The target was ketopantoate hydroxymethyltransferase from Bacillota.

Target sequence: MIPITFLEDVADYVDGRITKVVLNGYYEITDFDVKQVREGIINMEYKVHNGAVPLITLIELRDSSNNVISSNNVYVPITTDTIITQTIRVKEG

Starting antibody Fv, numbered sequentially along each chain: VH: QVQLVESGGGVVQPGRSLRLSCAASGFTFSSYTMHWVRQAPGKGLEWVALIYLNPSNKYYADSVKGRFTISRDNSKNTVYLQVNTLRAEDTALYYCARFDGVKLGDKKVALDYWGQGTLVTVSS VL: QSVLTQPPSVSAAPGQMVTISCSGSSSYFAFPPVSWYQHLPGTAPKLLIYDNNKRPSGIPDRFSGSKSGTSVTLGITGLQTGDEADYYCGTLDLINRSWVFGGGTKLTVL

This is the structural model for those sequences.
Amino acid sequence: MIPITFLEDVADYVDGRITKVVLNGYYEITDFDVKQVREGIINMEYKVHNGAVPLITLIELRDSSNNVISSNNVYVPITTDTIITQTIRVKEG
Amino acid sequence: QVQLVESGGGVVQPGRSLRLSCAASGFTFSSYTMHWVRQAPGKGLEWVALIYLNPSNKYYADSVKGRFTISRDNSKNTVYLQVNTLRAEDTALYYCARFDGVKLGDKKVALDYWGQGTLVTVSS
Amino acid sequence: QSVLTQPPSVSAAPGQMVTISCSGSSSYFAFPPVSWYQHLPGTAPKLLIYDNNKRPSGIPDRFSGSKSGTSVTLGITGLQTGDEADYYCGTLDLINRSWVFGGGTKLTVL
Repeated sequence: MIPITFLEDVADYVDGRITKVVLNGYYEITDFDVKQVREGIINMEYKVHNGAVPLITLIELRDSSNNVISSNNVYVPITTDTIITQTIRVKEG
Repeated sequence: QVQLVESGGGVVQPGRSLRLSCAASGFTFSSYTMHWVRQAPGKGLEWVALIYLNPSNKYYADSVKGRFTISRDNSKNTVYLQVNTLRAEDTALYYCARFDGVKLGDKKVALDYWGQGTLVTVSS
Repeated sequence: QSVLTQPPSVSAAPGQMVTISCSGSSSYFAFPPVSWYQHLPGTAPKLLIYDNNKRPSGIPDRFSGSKSGTSVTLGITGLQTGDEADYYCGTLDLINRSWVFGGGTKLTVL
């Protein structure tokens, strides 16, 4: 069994690796309003300003070397300034 | 220097299969989305398929869905196009191209480097 | 059918200027950044313009791009016989998570 405190350490490591969001494979966001770990959950919030992209269909979380940490297909039209909230939970299996 | 070298083309009968390869060098291959683009004789450029950095994330032109499969092997710096159930209209010069979309401050969104192509001829 | 519309051909004499338009659907969103490609006979396509109006290193400044609304334009000044080629616009298809080219424009230099 993996202790909960170690799962939190893994979440801290993953949070440290995530340095940017890439929308649609081309639009990079490095400024997070929220990026923190609480109780083994990585919480992230960031803004997508109107005019940045017309529609989000792919969200990737990457490290500084462009390794993909997380990849999600989505459908989010951007018609006003939009806040995106993402969470990642580290679990033992 | 960025290089993309396609191979695996040839003359084949309809209904047969080929595997096209594109060997990449001079850049961190795993950090780029890769595309296949073809040009039939006397026609314009036609996009065929792409594969994102996550190899499970791949998309095809309607004209090839169900028949073609794109894949990548990041350990070999190679992208593949498996071409099954070939038809006469698949006769074309097949290019491999690198997509560069992520650049802070610049939204490149472009196929910035191309190979010289590999010719597929589907003939009875 | 391409969702990006280009004129099928343009022509002008050496030293003159041409423009090539690329128009997308203005459905419900502005389309993503557009790139332009030169395809010379017997060669691989080459990136000329990205992000609507930016030149990669090595592309002369007589090639330019602009955007107005849902239309983008490639401009070529000081035409040379070596500019005779096919020209394509291209962009992401965000809905289908794929790529699209315009139908291409053949440039003839007298």

All structures and binding outcomes were computational predictions, and none was measured.

Design 1 combined VH Ser31 to Tyr, Phe99 to Ala and Val102 to His with VL Arg97 to Thr. These edits were predicted to lower binding sharply. VH Ser31 had hydrogen-bonded to the backbone of target Ser65, Phe99 had grazed target Gly25 and Tyr26, and Val102 had rested against target Val22, Tyr26 and Glu28. VL Arg97 had supplied backbone hydrogen bonds. The variant could not be placed reliably, and no single edit could be blamed.

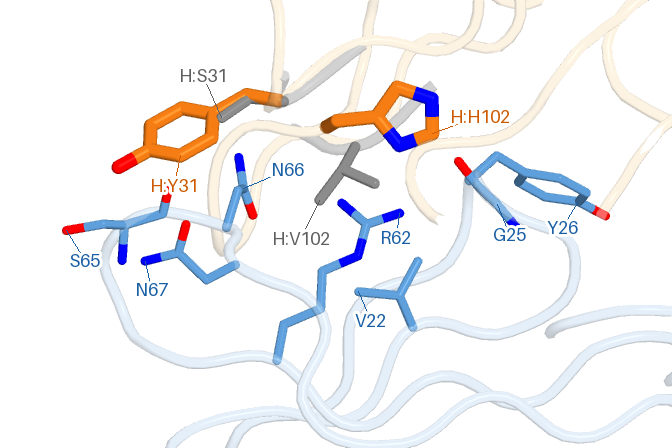
VH Val102 to His and Ser31 to Tyr, overlaid on the earlier pose near target Tyr26 and Ser65, with old side chains gray, new ones orange and target residues blue. These views use one predicted model apiece and draw its polar contacts as dashes; the discussion ignores those that don't recur across predictions.

Design 2 changed VL Arg97 to Leu in CDR-L3. Its predicted binding was judged far worse than that of the working design, still the starting antibody. The arginine had hydrogen-bonded to the backbones of target Thr57 and Val74 while lying against Thr57 and Asn73. Leucine has no side-chain donor, which may explain why no dependable pose emerged.

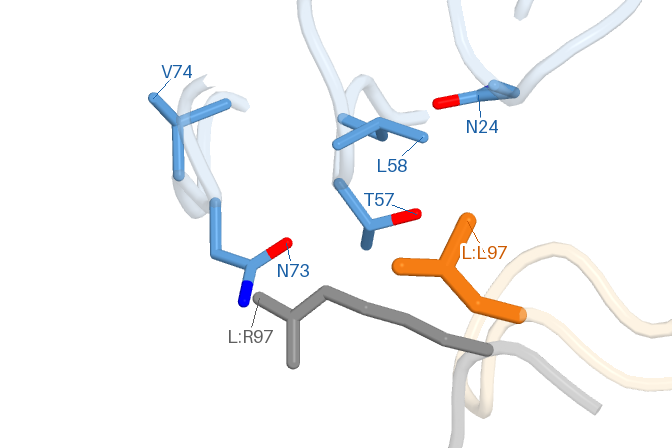
VL Arg97 to Leu, with target Thr57, Asn73 and Val74.

With VH Val102 to Ile and Val109 to Leu, plus VL Tyr28 to Glu and Ala30 to Asp, design 3 fell far below the working design in predicted binding. Both CDR-H3 valines had contacted target Tyr26, whereas the CDR-L1 residues had made little contact. The modelled pose was uncertain, so crowding at Tyr26 and the added negative charge remained only possible causes.

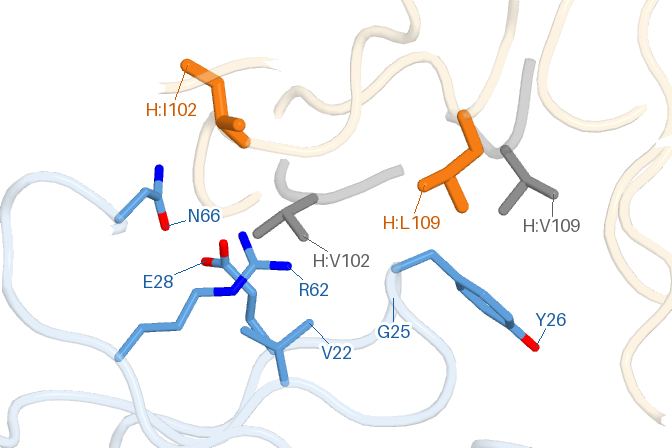
VH Val102 to Ile and Val109 to Leu, with target Val22, Tyr26 and Glu28.

Introducing VL Arg97 to His in design 4 was predicted to raise binding. Histidine kept the backbone hydrogen bond and packing at target Thr57, though not the contacts with Val74 and Asn73. Elsewhere, VH Lys107 gained a bond to the backbone of target Ala52, and VL Ile95 settled against target Leu55. Taken with the leucine result, this suggested that the position needed a donor for Thr57 but not arginine's length. This became the working design.

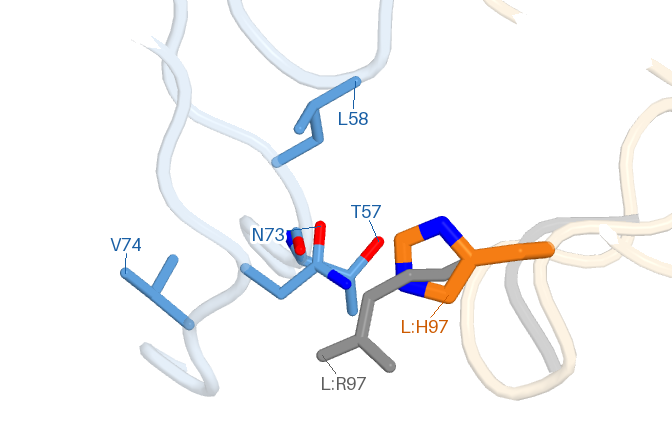
VL Arg97 to His, with target Thr57, Asn73 and Val74.

Design 5 carried VL Ile95 to Val in CDR-L3, and its predicted binding was judged about equivalent. The shorter side chain only brushed target Leu55 and Thr57, and the bond from VH Lys107 to target Ala52 disappeared. Neither newly gained contact therefore seemed essential. The edit was not kept.

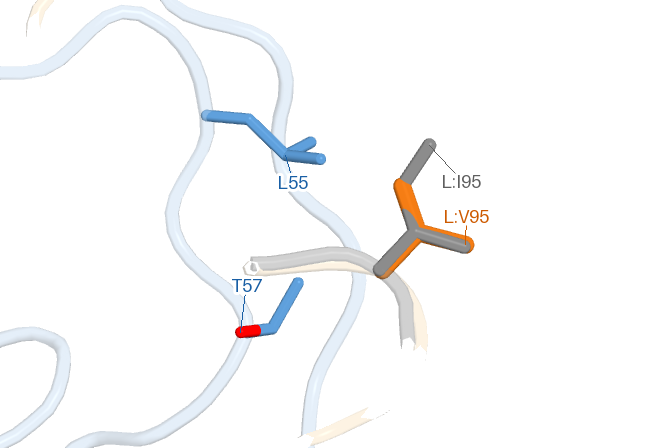
VL Ile95 to Val, with target Leu55 and Thr57.

With VH Asn57 to Ser and Val109 to Ile, plus VL Phe31 to Tyr and Leu94 to Thr, design 6 was predicted to underperform the working design by a wide margin. VL Leu94 had nestled among target loop residues Asn24, Pro54 and Leu55, and VH Asn57 had hydrogen-bonded to target Asn73. The other edited residues had met target Tyr26 and Pro54. Smaller replacements might have weakened the Leu94 and Asn57 contacts, but no reliable pose showed this.

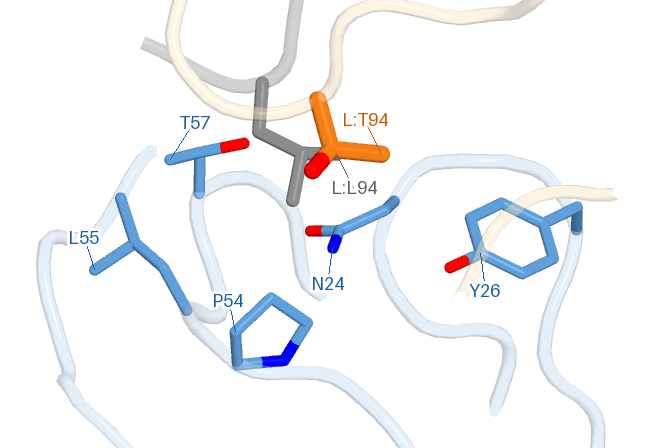
VL Leu94 to Thr, with target Asn24, Pro54, Leu55 and Thr57.

Introducing VH Phe99 to Tyr in CDR-H3, in design 7, was expected to reduce binding greatly. Both rings lay at the edge of contact with target Gly25 and Tyr26, and tyrosine also approached Asn24. VH Lys107 lost its bond to target Ala52, but that loss had been tolerated in design 5. The contacts did not explain the drop, although the added hydroxyl may have lacked a polar partner.

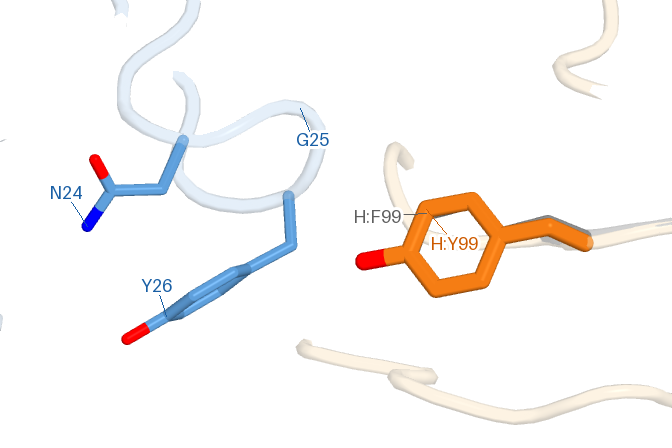
VH Phe99 to Tyr, with target Asn24, Gly25 and Tyr26.

Design 8 changed VH Asn54 to Arg in CDR-H2. Its computed binding was close to that of the working design. Asparagine had scarcely reached target Ser71, whereas arginine hydrogen-bonded to the backbone of Ile69 in the same strand. VH Ser31 lost its packing against target Asn66, perhaps cancelling the gain. The edit was not carried forward.

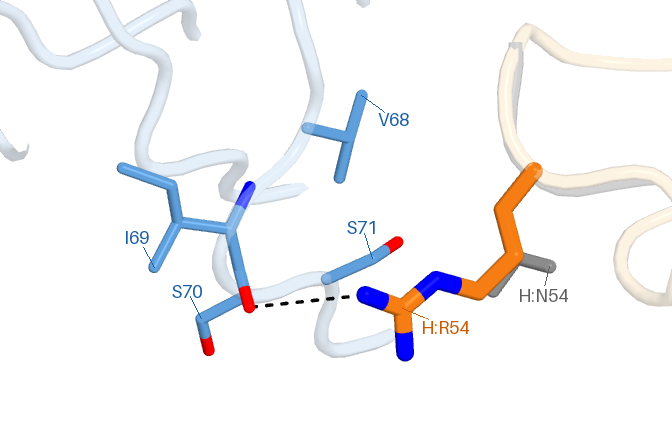
VH Asn54 to Arg, with target Ile69 and Ser71.

With VH Gly101 to Asn in CDR-H3, design 9 underperformed the working design in predicted binding. Glycine had skimmed target Gly25, Tyr26 and Tyr27, while asparagine lay loosely near Arg62 and Asn66. VL Phe29 replaced Ile95 against target Leu55, and VH Asn57 lost its bond to target Asn73. These scattered changes suggested that adding a side chain had shifted the binder's seating.

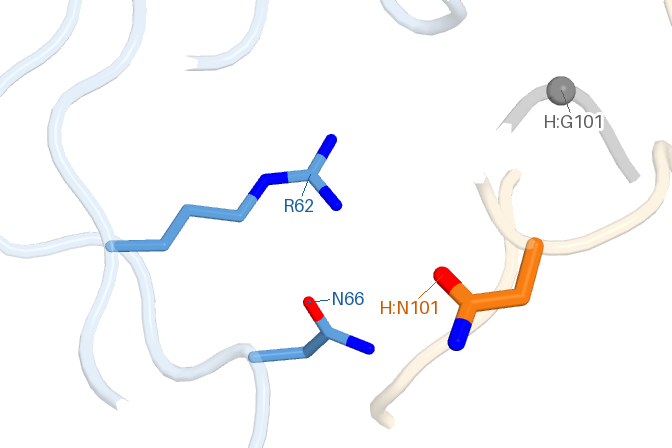
VH Gly101 to Asn near target Arg62 and Asn66, with the old binder overlaid on the new pose.

Introducing VL Leu92 to Arg in CDR-L3, in design 10, was predicted to weaken binding markedly. Arginine traded leucine's packing against target Tyr26 for a hydrogen bond to the backbone of Asn24, and VL Pro33 also lost contact with Tyr26. A long, charged side chain apparently suited the surroundings of this aromatic ring poorly.

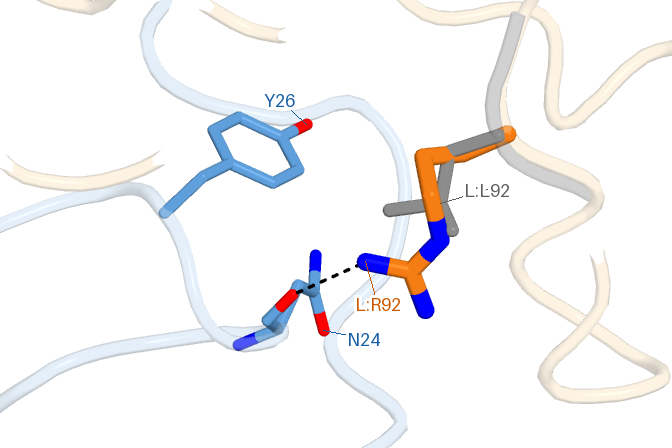
VL Leu92 to Arg, with target Asn24 and Tyr26.

Design 11 carried VH Tyr59 to His in CDR-H2, and its predicted binding was judged better. Tyrosine's hydrogen bond to target Asn73 gave way to a marginal contact. VH Leu104 gained packing against target Glu28, while VH Ser31 lost its packing on target Asn66 and VH Lys107 its bond to target Ala52. These changes did not clearly explain the gain, but the tyrosine bond appeared dispensable. This became the working design.

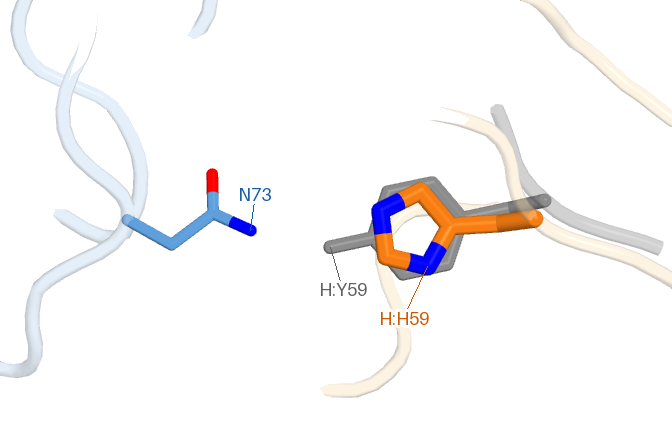
VH Tyr59 to His, with target Asn73.

With VH Ser31 to Asn, Tyr52 to Ser and Lys107 to Leu, plus VL Tyr28 to Val, design 12 was predicted to bind far less well than the working design. VH Ser31 had bonded to the backbone of target Ser65, Tyr52 had covered target Leu58, and Lys107 had lain along target Tyr26 and Tyr27. VL Tyr28 had been peripheral. Uncovering the hydrophobic Leu58 was a plausible cost, but the pose was uncertain and the edits were not separated.

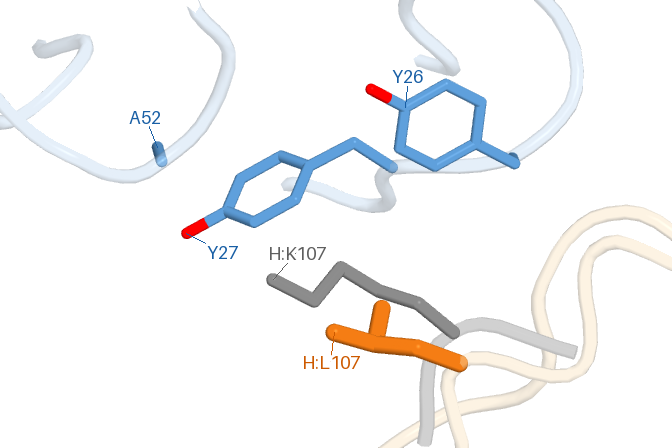
VH Lys107 to Leu, overlaid on the earlier pose near target Tyr26, Tyr27 and Ala52.

Introducing VL Leu92 to Gln in design 13 was predicted to lower binding. Glutamine kept contact with target Tyr26 and added a hydrogen bond to the backbone of Asn24. As with arginine, that bond brought no net benefit, possibly because it did not repay the cost of removing water from a polar side chain.

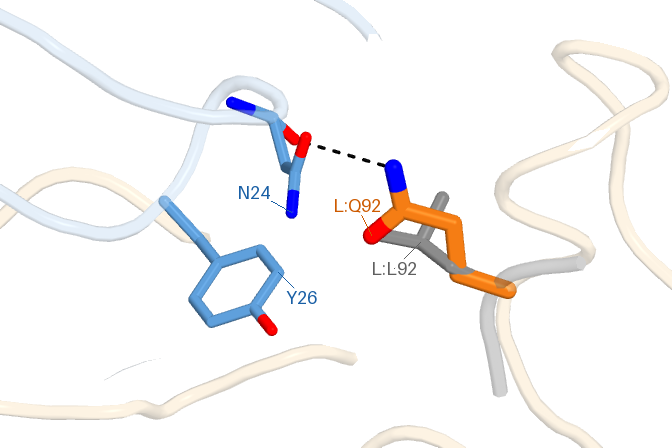
VL Leu92 to Gln, with target Asn24 and Tyr26.

Design 14 combined VH Asn54 to Met with VL Phe31 to Val, Pro33 to Phe and Ile95 to Val. Its predicted binding was judged better. The flexible methionine spread across target Val68, Ser70 and Ser71, and VL Phe33 put an aromatic ring against target Tyr26 where proline had been. VL Val31 made no lasting contact, and Val95 only light ones. VH Ser31 gained a bond to the backbone of target Asn66 and VH Asn57 one to target Ser71, while VH Leu104 left target Glu28. The methionine and phenylalanine were plausible contributors, but neither was tested alone. All four edits entered the working design.

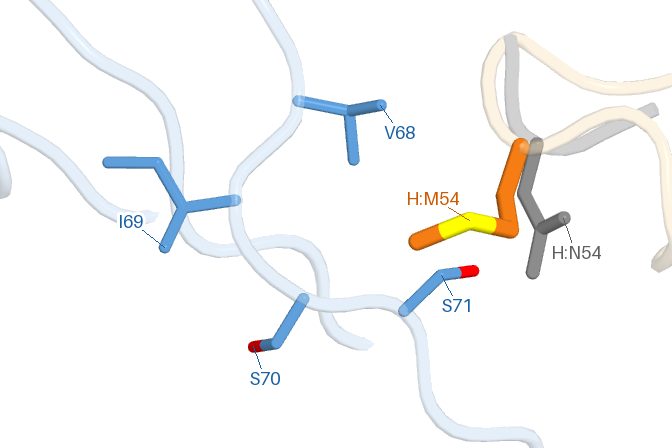
VH Asn54 to Met, with target Val68, Ser70 and Ser71.

With VL Leu92 to Gln on this background, design 15 roughly matched the working design in predicted binding. Glutamine again bonded to the backbone of target Asn24, but no longer packed against Tyr26. The contacts did not explain the milder outcome, although VL Phe33 may have made the leucine less important for covering Tyr26. Leucine was retained.

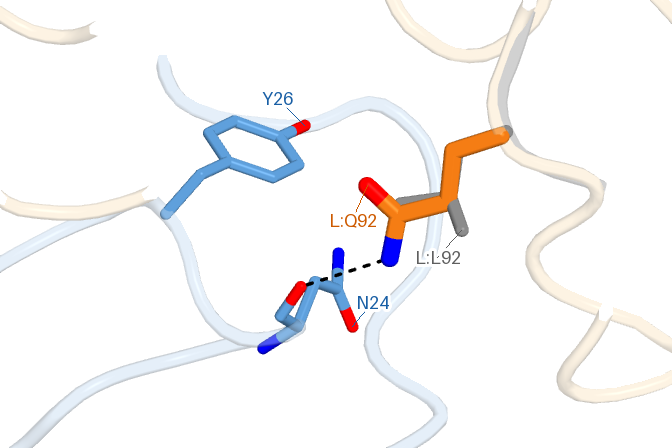
VL Leu92 to Gln, with target Asn24 and Tyr26.

Introducing VH Leu53 to Ile, Phe99 to Ile and Gly101 to Phe together with VL Val95 to Phe, in design 16, was predicted to lower binding substantially. VH Ile53 preserved contact with target Arg62 and Val68, and the new phenylalanines, VH 101 and VL 95, reached target Tyr26 and Tyr75, respectively. However, VH residue 99 left target Gly25, Met54 slipped off target Ser70 and Ser71, and Ser31 exchanged its backbone bond at target Asn66 for a side-chain one. The added bulk may have disturbed the fit, though no edit was isolated.

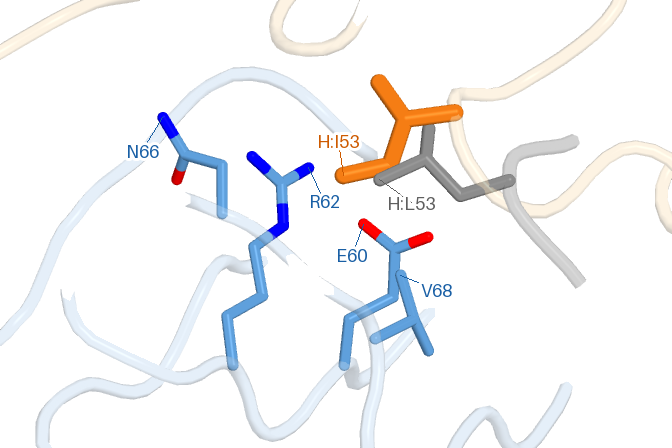
VH Leu53 to Ile, with target Arg62 and Val68.

Design 17 combined VH Ser31 to Tyr, His59 to Gln and Val102 to Thr with VL Leu94 to Tyr. Its predicted binding was judged far worse. VH His59 and Val102 had been marginal contacts, but VH Ser31 had fitted against target Asn66 and VL Leu94 against target Asn24 and Leu55. Tyrosine might have been too large at either site, though the model gave no trustworthy pose.

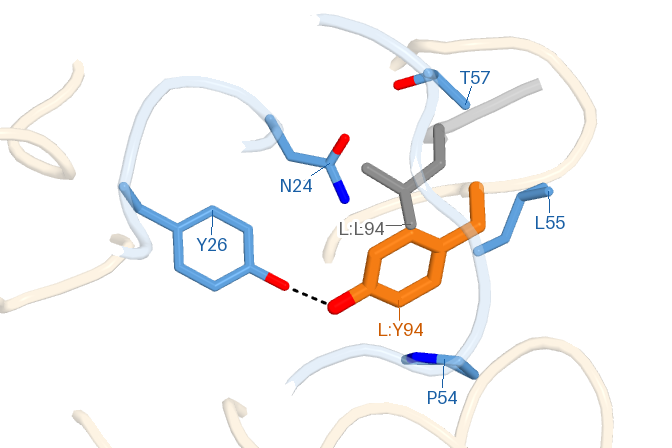
VL Leu94 to Tyr, with target Asn24, Leu55 and Thr57.

With VH Ser31 to Phe in CDR-H1, design 18 fell short of the working design in predicted binding. The ring lay across target Ser65, Asn66 and Asn67, but the hydrogen bond to the Asn66 backbone was gone. This polar loop appeared to prefer a small hydrogen-bonding partner to broader hydrophobic contact.

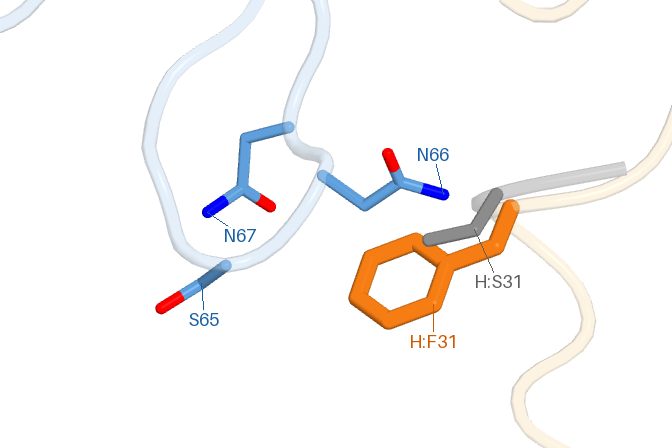
VH Ser31 to Phe, with target Ser65, Asn66 and Asn67.

Design 14 was the best overall, with a confidently modelled interface and far better predicted binding than the start. It carried VH Asn54 to Met and Tyr59 to His, and VL Phe31 to Val, Pro33 to Phe, Ile95 to Val and Arg97 to His.

Final sequence: VH: QVQLVESGGGVVQPGRSLRLSCAASGFTFSSYTMHWVRQAPGKGLEWVALIYLMPSNKHYADSVKGRFTISRDNSKNTVYLQVNTLRAEDTALYYCARFDGVKLGDKKVALDYWGQGTLVTVSS VL: QSVLTQPPSVSAAPGQMVTISCSGSSSYFAVPFVSWYQHLPGTAPKLLIYDNNKRPSGIPDRFSGSKSGTSVTLGITGLQTGDEADYYCGTLDLVNHSWVFGGGTKLTVL

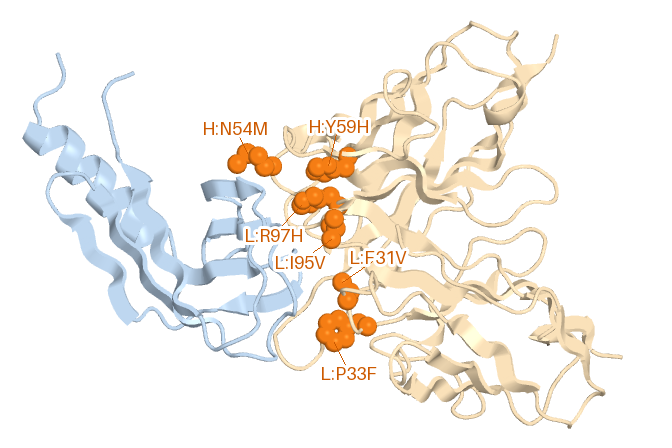
The final complex, with the target pale blue, the binder pale orange and side chains that differ from the start as orange spheres.

The predictions favored hydrophobic cover around target Gly25 and Tyr26, supplied by VH Phe99 and Val109 and VL Phe33 and Leu92. VL Leu94 packed against target Asn24 and Leu55 and bonded through its backbone to Thr57. In CDR-H2, Tyr52 covered target Leu58, Leu53 met Arg62 and Val68, and Met54 extended along Ser70 and Ser71. Several of these assignments rested on modelled contacts and combined edits alone.

The favored polar residues were compact: histidine at VL 97 for the backbone of target Thr57, serine at VH 31 for the Asn66 loop, and asparagine at VH 57 for Ser71 and Asn73. Histidine was preferred to tyrosine at VH 59 despite making less contact. The predictions argued against leucine at VL 97, arginine at VL 92, tyrosine at VH 99, an aromatic ring at VH 31 and replacing VH Gly101. An extra hydrogen bond from VL 92 or VH 54 was not enough to improve predicted binding.